The target was a RusA family crossover junction endodeoxyribonuclease from Eubacteriales.

Target sequence: MRIVLNGVPPSLNRFAGRLNGWEYRGEKERWTSAVQWLAKRELARLGRPAAPDFAHVAITYFFPDRRRRDPDNYGGKFLLDGLTKAGAIRDDSFAHIALTVRGDTDRKRPRTEIVVTEGDKK

Starting binder sequence: MELSFKELAELFDEVAAEFELSGEISDEEADELFQELIFGPDYPVPEFKSLEEFMRYVREWKRRRQ

Folding the sequences together gives this model.
Amino acid sequence: MRIVLNGVPPSLNRFAGRLNGWEYRGEKERWTSAVQWLAKRELARLGRPAAPDFAHVAITYFFPDRRRRDPDNYGGKFLLDGLTKAGAIRDDSFAHIALTVRGDTDRKRPRTEIVVTEGDKK
Amino acid sequence: MELSFKELAELFDEVAAEFELSGEISDEEADELFQELIFGPDYPVPEFKSLEEFMRYVREWKRRRQ
């Protein structure tokens, strides 16, 4: 299955420190809810298949500029939570997924693409 | 009063089924509108007083895209 979100989640380091706790919770809810809803609709279109025991989750971020961004701040936790709540994956543990995260640039259409495919547990 | 992300998703779930039955917007258009509301400049979205008010908003949104 494939879903596309109109934007890129904020860098995880934006929430460093205790003063940003409320902003973190708001962004978590926003991104997790968006992914959950889009994934639920895509699963319905696909005939409501059960989550595979093991999945490959591929996340590609298309940033609006070429500013430096470090992948460990874009691990996709909010996105994975949404996929779990939608039933697209069993959960986001190593027992149930392999995760790939890539970054690219698209000034005209910044976005996040998520592809979930059934995989073999290795 | 303003809709939470979860309330907005629930509203769209209910109305998306009705949209398909009425033929007013496609699944793709519903997904696009949902994302415009949650990530776009109109966020946070005010609570609609009725389904009719929301449907008027949807028809106006669709008209603007054409």

All structures and outcomes described here were predicted, not measured.

The first step replaced the binder's Asp13 with Ile, Phe34 with Tyr and Gln35 with Tyr. On the target, Asp13 had bonded to Trp37 and Lys40, Phe34 had rested on Ala34 and Trp37, and Gln35 had hydrogen-bonded to the backbone of Val4 and Asn6. This binder was predicted to bind more weakly than the starting design, which remained the reference. No reliable pose emerged, perhaps because Ile and the bulky Tyr35 could not reproduce the polar contacts.

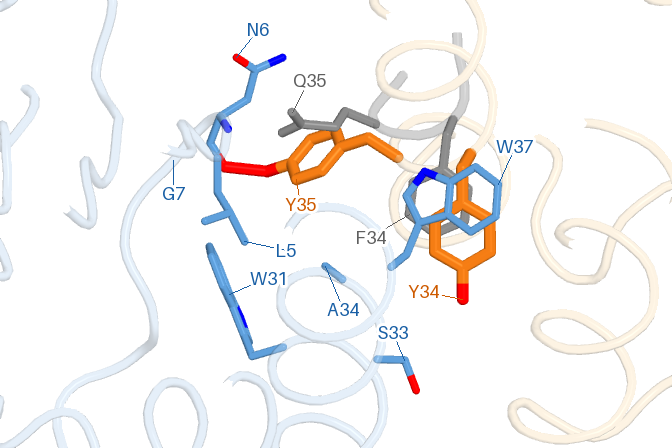
Gln35 to Tyr and Phe34 to Tyr near target Leu5, Asn6, Ala34 and Trp37, with old side chains gray, new ones orange and target residues blue. The close-ups each come from a single predicted structure, whose polar contacts are dashed; some don't hold up in repeat predictions, and the text doesn't count them.

Next came Phe12 to Met and Gln35 to Phe. Phe12 had lain against target Trp37, and Gln35 had also touched target Leu5 and Leu38. The computed consequence for complex formation was a loss. The binder's placement became uncertain, possibly because Met offers no aromatic face and Phe no side-chain hydrogen bonds.

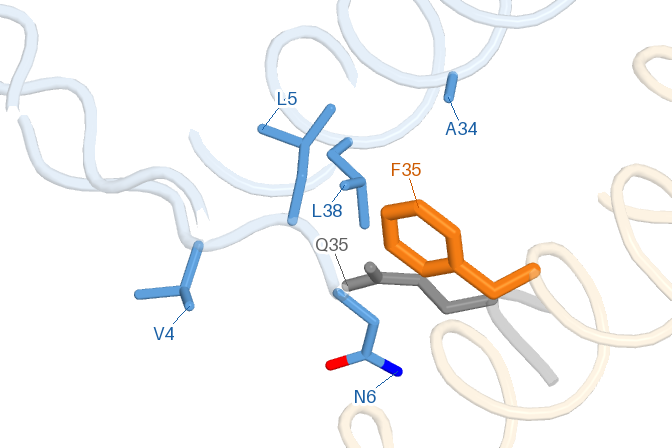
Gln35 to Phe beside target Val4, Leu5, Asn6 and Leu38.

The third step combined Asp27 to Pro, Asp31 to Glu and Tyr43 to Leu. Both aspartates had formed salt bridges with target Arg41, whereas Tyr43 had no lasting contact. Predicted binding improved, and this design became the reference. Pro27 kept a backbone hydrogen bond to target Arg41, Glu31 lay on target Trp37 and Leu38, and Leu43 grazed target Arg30. The binder's Glu20 now paired with Arg41, which may have compensated for the lost bridges.

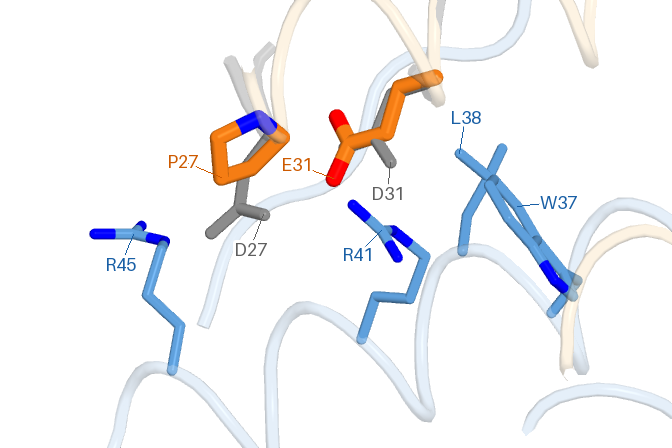
Asp31 to Glu and Asp27 to Pro near target Trp37, Leu38 and Arg41.

Ser4 to Gln, Ala9 to Leu, Asp13 to Gly and Glu20 to Thr followed. Ser4 had brushed target Glu29, Ala9 and Asp13 had met target Trp37, and the two acids had paired with target Lys40 and Arg41. The modelled effect was strongly unfavorable, and no dependable complex formed. Removing the acids from a basic patch was a plausible cause, although Gly can also loosen a helix.

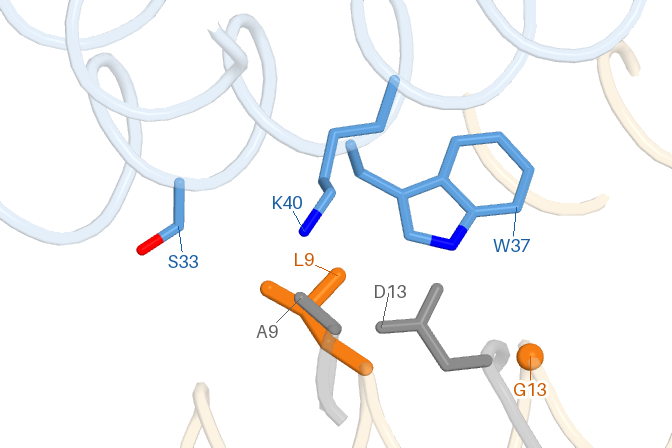
Ala9 to Leu and Asp13 to Gly near target Ser33, Trp37 and Lys40.

The fifth step introduced Ser4 to Asn, Glu20 to Leu, Glu31 to Gln and Gln35 to Trp. The original residues had contacted, respectively, target Glu29, Arg41, the Trp37 and Leu38 pair, and the backbone around Asn6. This binder was expected to engage the target far less tightly than the reference. Its pose was unresolved. As with Tyr and Phe, a ring at position 35 may have fitted poorly, but the lost negative charges could also have mattered.

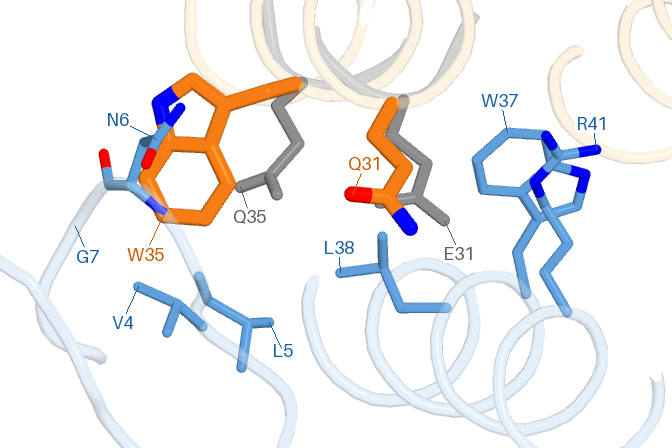
Gln35 to Trp and Glu31 to Gln, overlaid on the earlier pose, near target Asn6, Trp37 and Leu38.

Phe5 to Trp, Phe12 to Met, Ala17 to Thr and Phe34 to Leu were evaluated together. Phe5 had covered target Glu29 and Arg30, the other phenylalanines had touched target Trp37, and Ala17 had no steady partner. The variant was predicted to bind more weakly than the reference. It lacked a trustworthy pose, conceivably because both rings beside the target's indole were gone.

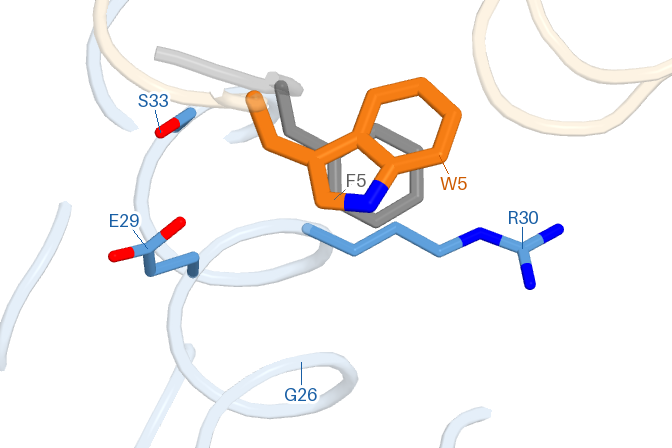
Phe5 to Trp near target Gly26, Glu29, Arg30 and Ser33.

The next step made Lys6 to Ser, Ala16 to Leu, Phe34 to Leu and Leu43 to Phe. On the target, Lys6 had leaned on Glu29, Ala16 had skimmed Trp37 and Arg41, Phe34 had covered Ala34 and Trp37, and Leu43 had grazed Arg30. The result was a predicted loss in complex formation. No convincing pose was found, and the recurrence of Leu34 suggested, without proving, that a flat ring suited this site better.

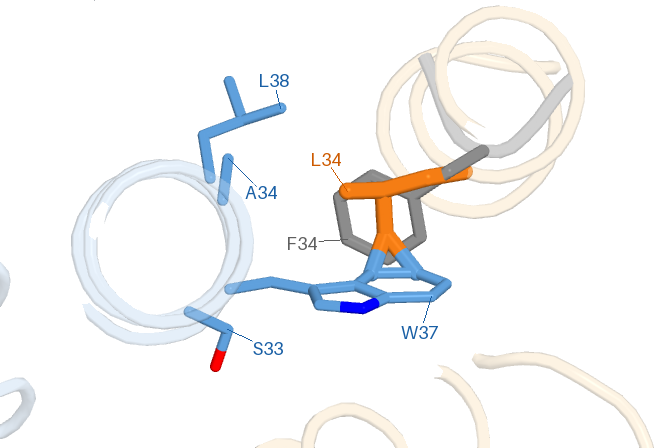
Phe34 to Leu near target Ser33, Ala34, Trp37 and Leu38.

Ile38 to Met was then paired with Asp42 to Pro. Ile38 had sat on target Arg30 and Ala34, with a backbone hydrogen bond to Arg30, while Asp42 had no stable contact. Modelled binding improved, and both replacements were carried forward. Met38 kept the same partners, Pro42 gained none, and the binder's Phe34 reached target Leu38, although Phe5 and Gln35 lost some contact. Flexible Met may have settled more easily, or Pro may have stiffened the loop.

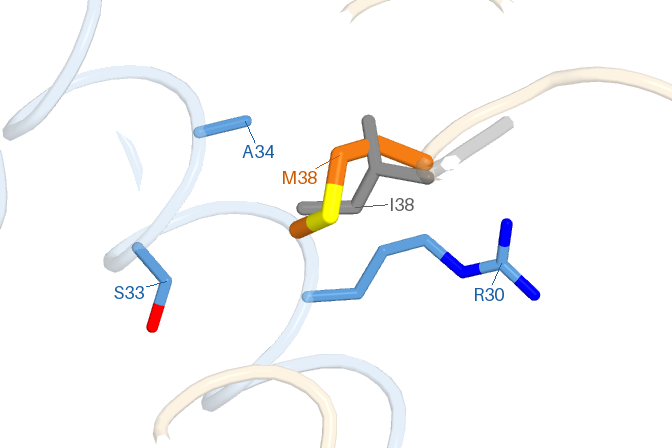
Ile38 to Met near target Arg30, Ser33 and Ala34.

The ninth step was Phe54 to Leu alone, at a position in the binder's third helix with no steady target contact. Its predicted effect was favorable, and the variant became the reference. Leu54 also stayed clear of the target, so the contacts did not explain the gain.

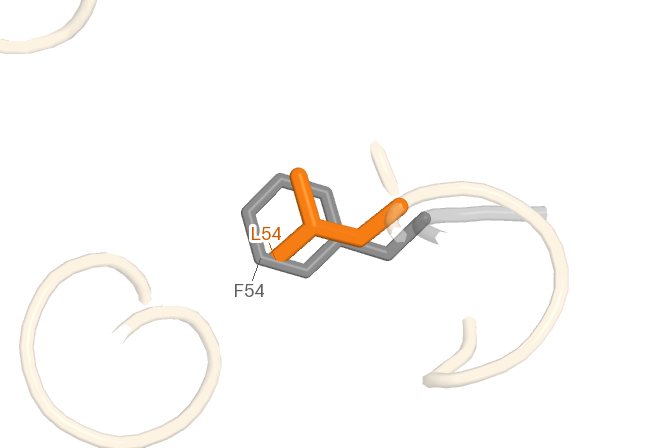
Phe54 to Leu, with no target residue close enough to draw.

Asp13 to Glu, Ala17 to Arg, Ser26 to Thr and Pro41 to Thr came next. Only Asp13 had held a persistent contact, with target Trp37. This binder was computed to engage the target more tightly and replaced the reference. Glu13 retained the hydrogen bond to Trp37 and added a salt bridge to target Arg41, which Arg17 only brushed. Neither threonine made steady contact. The longer acid's reach was a likely, though not isolated, contributor.

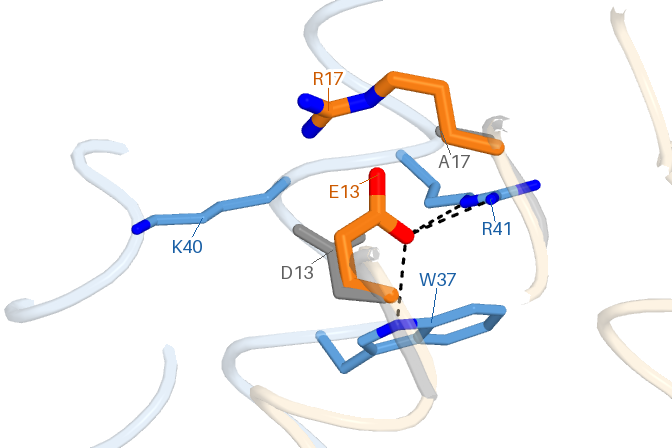
Asp13 to Glu and Ala17 to Arg near target Trp37, Lys40 and Arg41.

Val58 to Ala was evaluated next, at another third-helix position off the interface. The binder was predicted to bind more weakly than the reference. Ala58 made no contact either, but Glu13 lost its bridge to target Arg41. The smaller side chain may have weakened internal support for the binding helices.

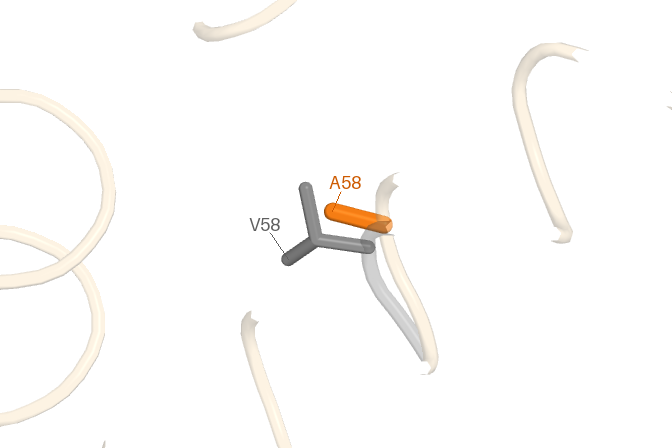
Val58 to Ala, with no target residue within drawing range.

The twelfth step combined Phe5 to Tyr, Glu20 to Asp, Phe34 to Tyr and Phe39 to Glu. On the target, Phe5 had touched Glu29 and Arg30, Glu20 had paired with Arg41, Phe34 had spanned Ala34, Trp37 and Leu38, and Phe39 had nestled among Leu5, Asn6, Arg30, Trp31 and Ala34. The computed consequence was a large loss, with no credible pose. Placing a charge in the largely nonpolar site of Phe39 was a likely factor.

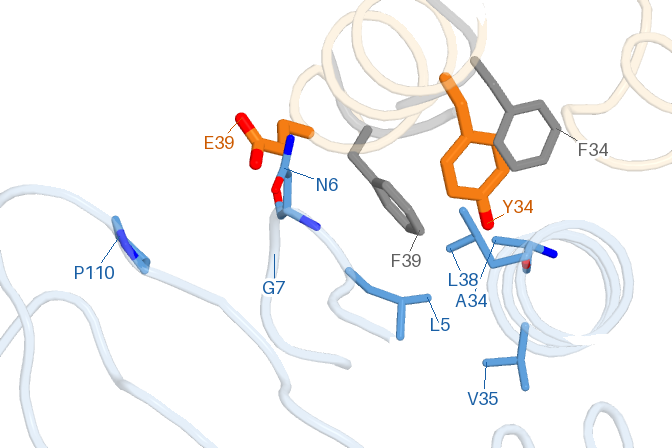
Phe39 to Glu and Phe34 to Tyr, overlaid on the earlier pose, near target Leu5, Asn6, Ala34 and Leu38.

Phe5 to Gln and Met38 to Asp then altered two residues that had flanked target Arg30. Predicted binding became much worse, and the binder could not be placed reliably. This part of the arginine seemed to favor nonpolar cover of its stem over a nearby acid, though the replacements were not separated.

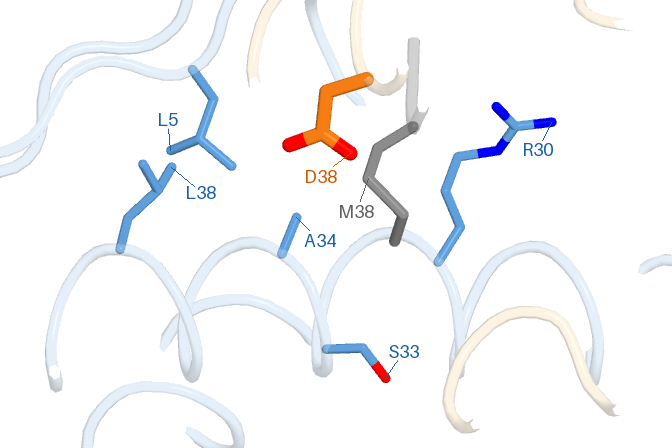
Met38 to Asp, overlaid on the earlier pose, near target Arg30, Ser33 and Ala34.

Phe5 to Tyr was next combined with Phe34 to Ala. The old rings had lain on target Glu29 and Arg30, and on target Ala34, Trp37 and Leu38, respectively. The modelled effect was strongly unfavorable. Tyr5 preserved its packing, whereas the new alanine reached only Trp37, probably leaving a gap in the interface.

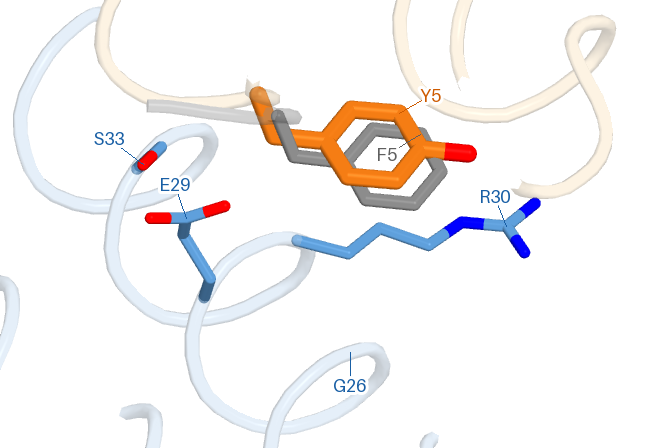
Phe5 to Tyr near target Gly26, Glu29, Arg30 and Ser33.

In the fifteenth step, Phe5 to Tyr, again facing target Glu29 and Arg30, accompanied Val45 to Ala, in a loop without steady contact. This binder was expected to engage the target more tightly and became the reference. Tyr5 added a hydrogen bond to Arg30, while Ala45 stayed clear. The binder's Lys6 backbone bonded to target Ser33 and Leu43 reached target Glu23, although Phe34 left target Leu38. The hydroxyl may have helped, and its acceptance here pointed to Phe34 to Ala as the cause of the preceding loss.

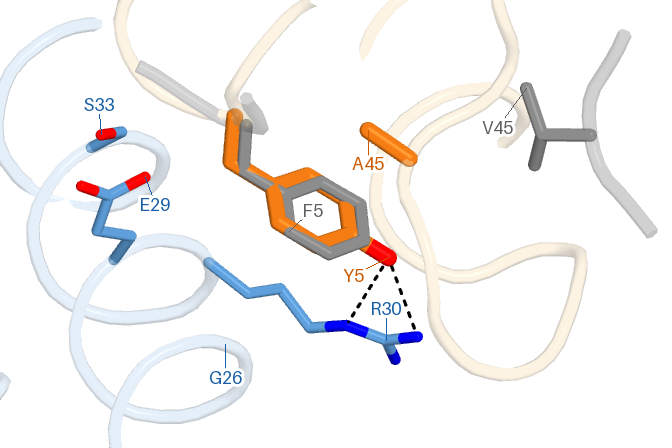
Phe5 to Tyr and Val45 to Ala, shown with target Gly26, Glu29, Arg30 and Ser33.

Glu13 to Gln, Glu31 to Arg, Pro42 to Asp and Leu43 to Arg were evaluated together. On the target, Glu13 had bonded to Trp37 and Arg41, Glu31 had lain on Trp37 and Leu38, Pro42 had skimmed Arg30, and Leu43 had rested on Trp22, Glu23, Gly26 and Glu27. The variant was predicted to bind far more weakly. Its pose was uncertain, perhaps because an acid was neutralized and another reversed near target Arg41.

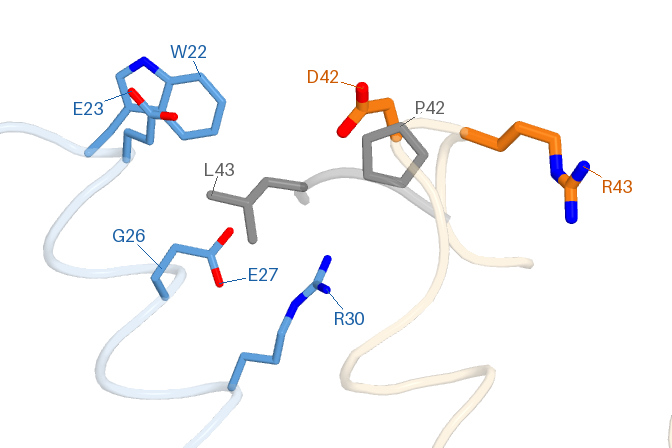
Leu43 to Arg and Pro42 to Asp, overlaid on the earlier pose, near target Trp22, Glu23, Glu27 and Arg30.

Ala30 to Asp and Phe39 to Ala followed. Ala30 had just reached target Trp37 and Arg41, while Phe39 had filled the site between target Leu5, Arg30, Trp31 and Ala34. Complex formation suffered a large predicted loss, and no firm pose remained. Emptying that hydrophobic site seemed the likelier cause.

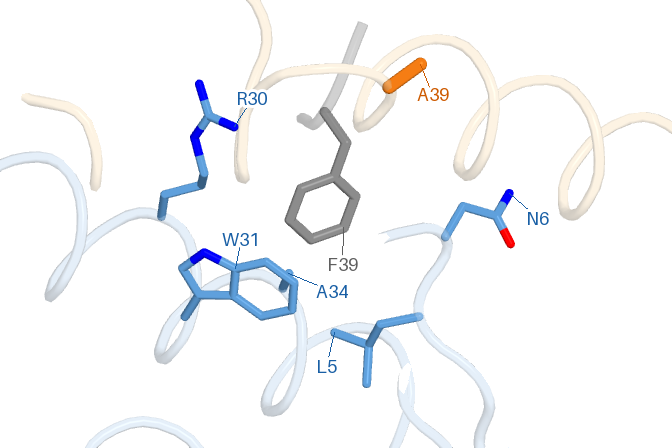
Phe39 to Ala, overlaid on the earlier pose, near target Leu5, Arg30, Trp31 and Ala34.

Another step made Lys6 to Thr, Ala9 to Gln, Phe39 to Trp and Leu43 to Arg. Lys6 and Ala9 had been beside target Ser33, Phe39 against target Leu5 and Trp31, and Leu43 on the helix bearing target Trp22. Modelled binding became much worse. Thr6 bonded to target Glu29, Gln9 lay on target Ser33 and Trp37, and Trp39 occupied the old site, but Arg43 found no lasting partner despite the nearby glutamates. Tyr5 also lost its bond to target Arg30, and Glu13 its bridge to target Arg41. These losses apparently outweighed the new contacts.

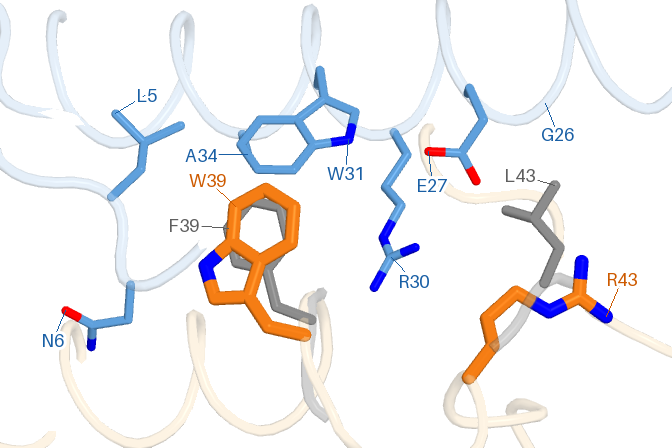
Phe39 to Trp and Leu43 to Arg near target Leu5, Glu27, Arg30 and Trp31.

Lys49, Arg56 and Val58, none in steady contact with the target, were each replaced with Ala. The predicted effect was strongly unfavorable. The alanines stayed off the interface, yet Glu13 exchanged its bonds to target Trp37 and Arg41 for a bridge to target Lys40, and Lys6 released target Ser33. As with Val58 to Ala alone, an indirect effect through the fold was plausible.

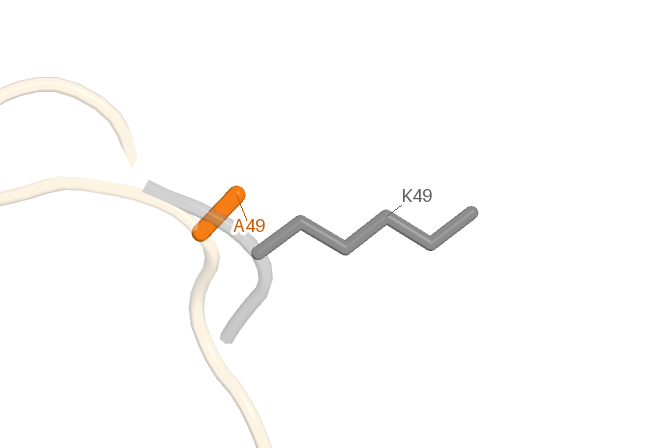
Lys49 to Ala, with no target residue near enough to show.

The best design came from the fifteenth step. It had a confidently modelled interface and was predicted to bind far better than the starting design.

Final binder sequence: MELSYKELAELFEEVAREFELSGEITPEEAEELFQELMFGTPLPAPEFKSLEELMRYVREWKRRRQ

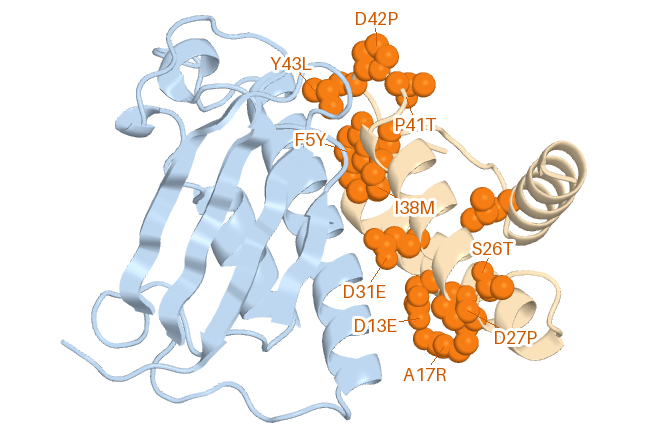
The final complex, with the target pale blue, the binder pale orange and side chains that differ from the start as orange spheres.

Overall, the predictions favored a nonpolar center with polar contacts at its edges. The binder's Phe39 filled the site by target Leu5 and Trp31, Phe12 and Phe34 met target Trp37, Tyr5 and Met38 flanked target Arg30, and Leu43 covered the helix near target Trp22. Glutamates at binder positions 13 and 20 suited target Arg41, Glu31 lay on target Trp37 and Leu38, and Gln35 supplied hydrogen bonds to the target backbone at Val4 and Asn6. The predictions disfavored designs with small or charged residues at 39, a non-aromatic residue at 34, rings at 35, Asp at 38, Arg at 43 or no acid at 13 or 20, although these replacements were only tested alongside others. Away from the interface, single replacements favored Leu over Phe at 54 and Val over Ala at 58.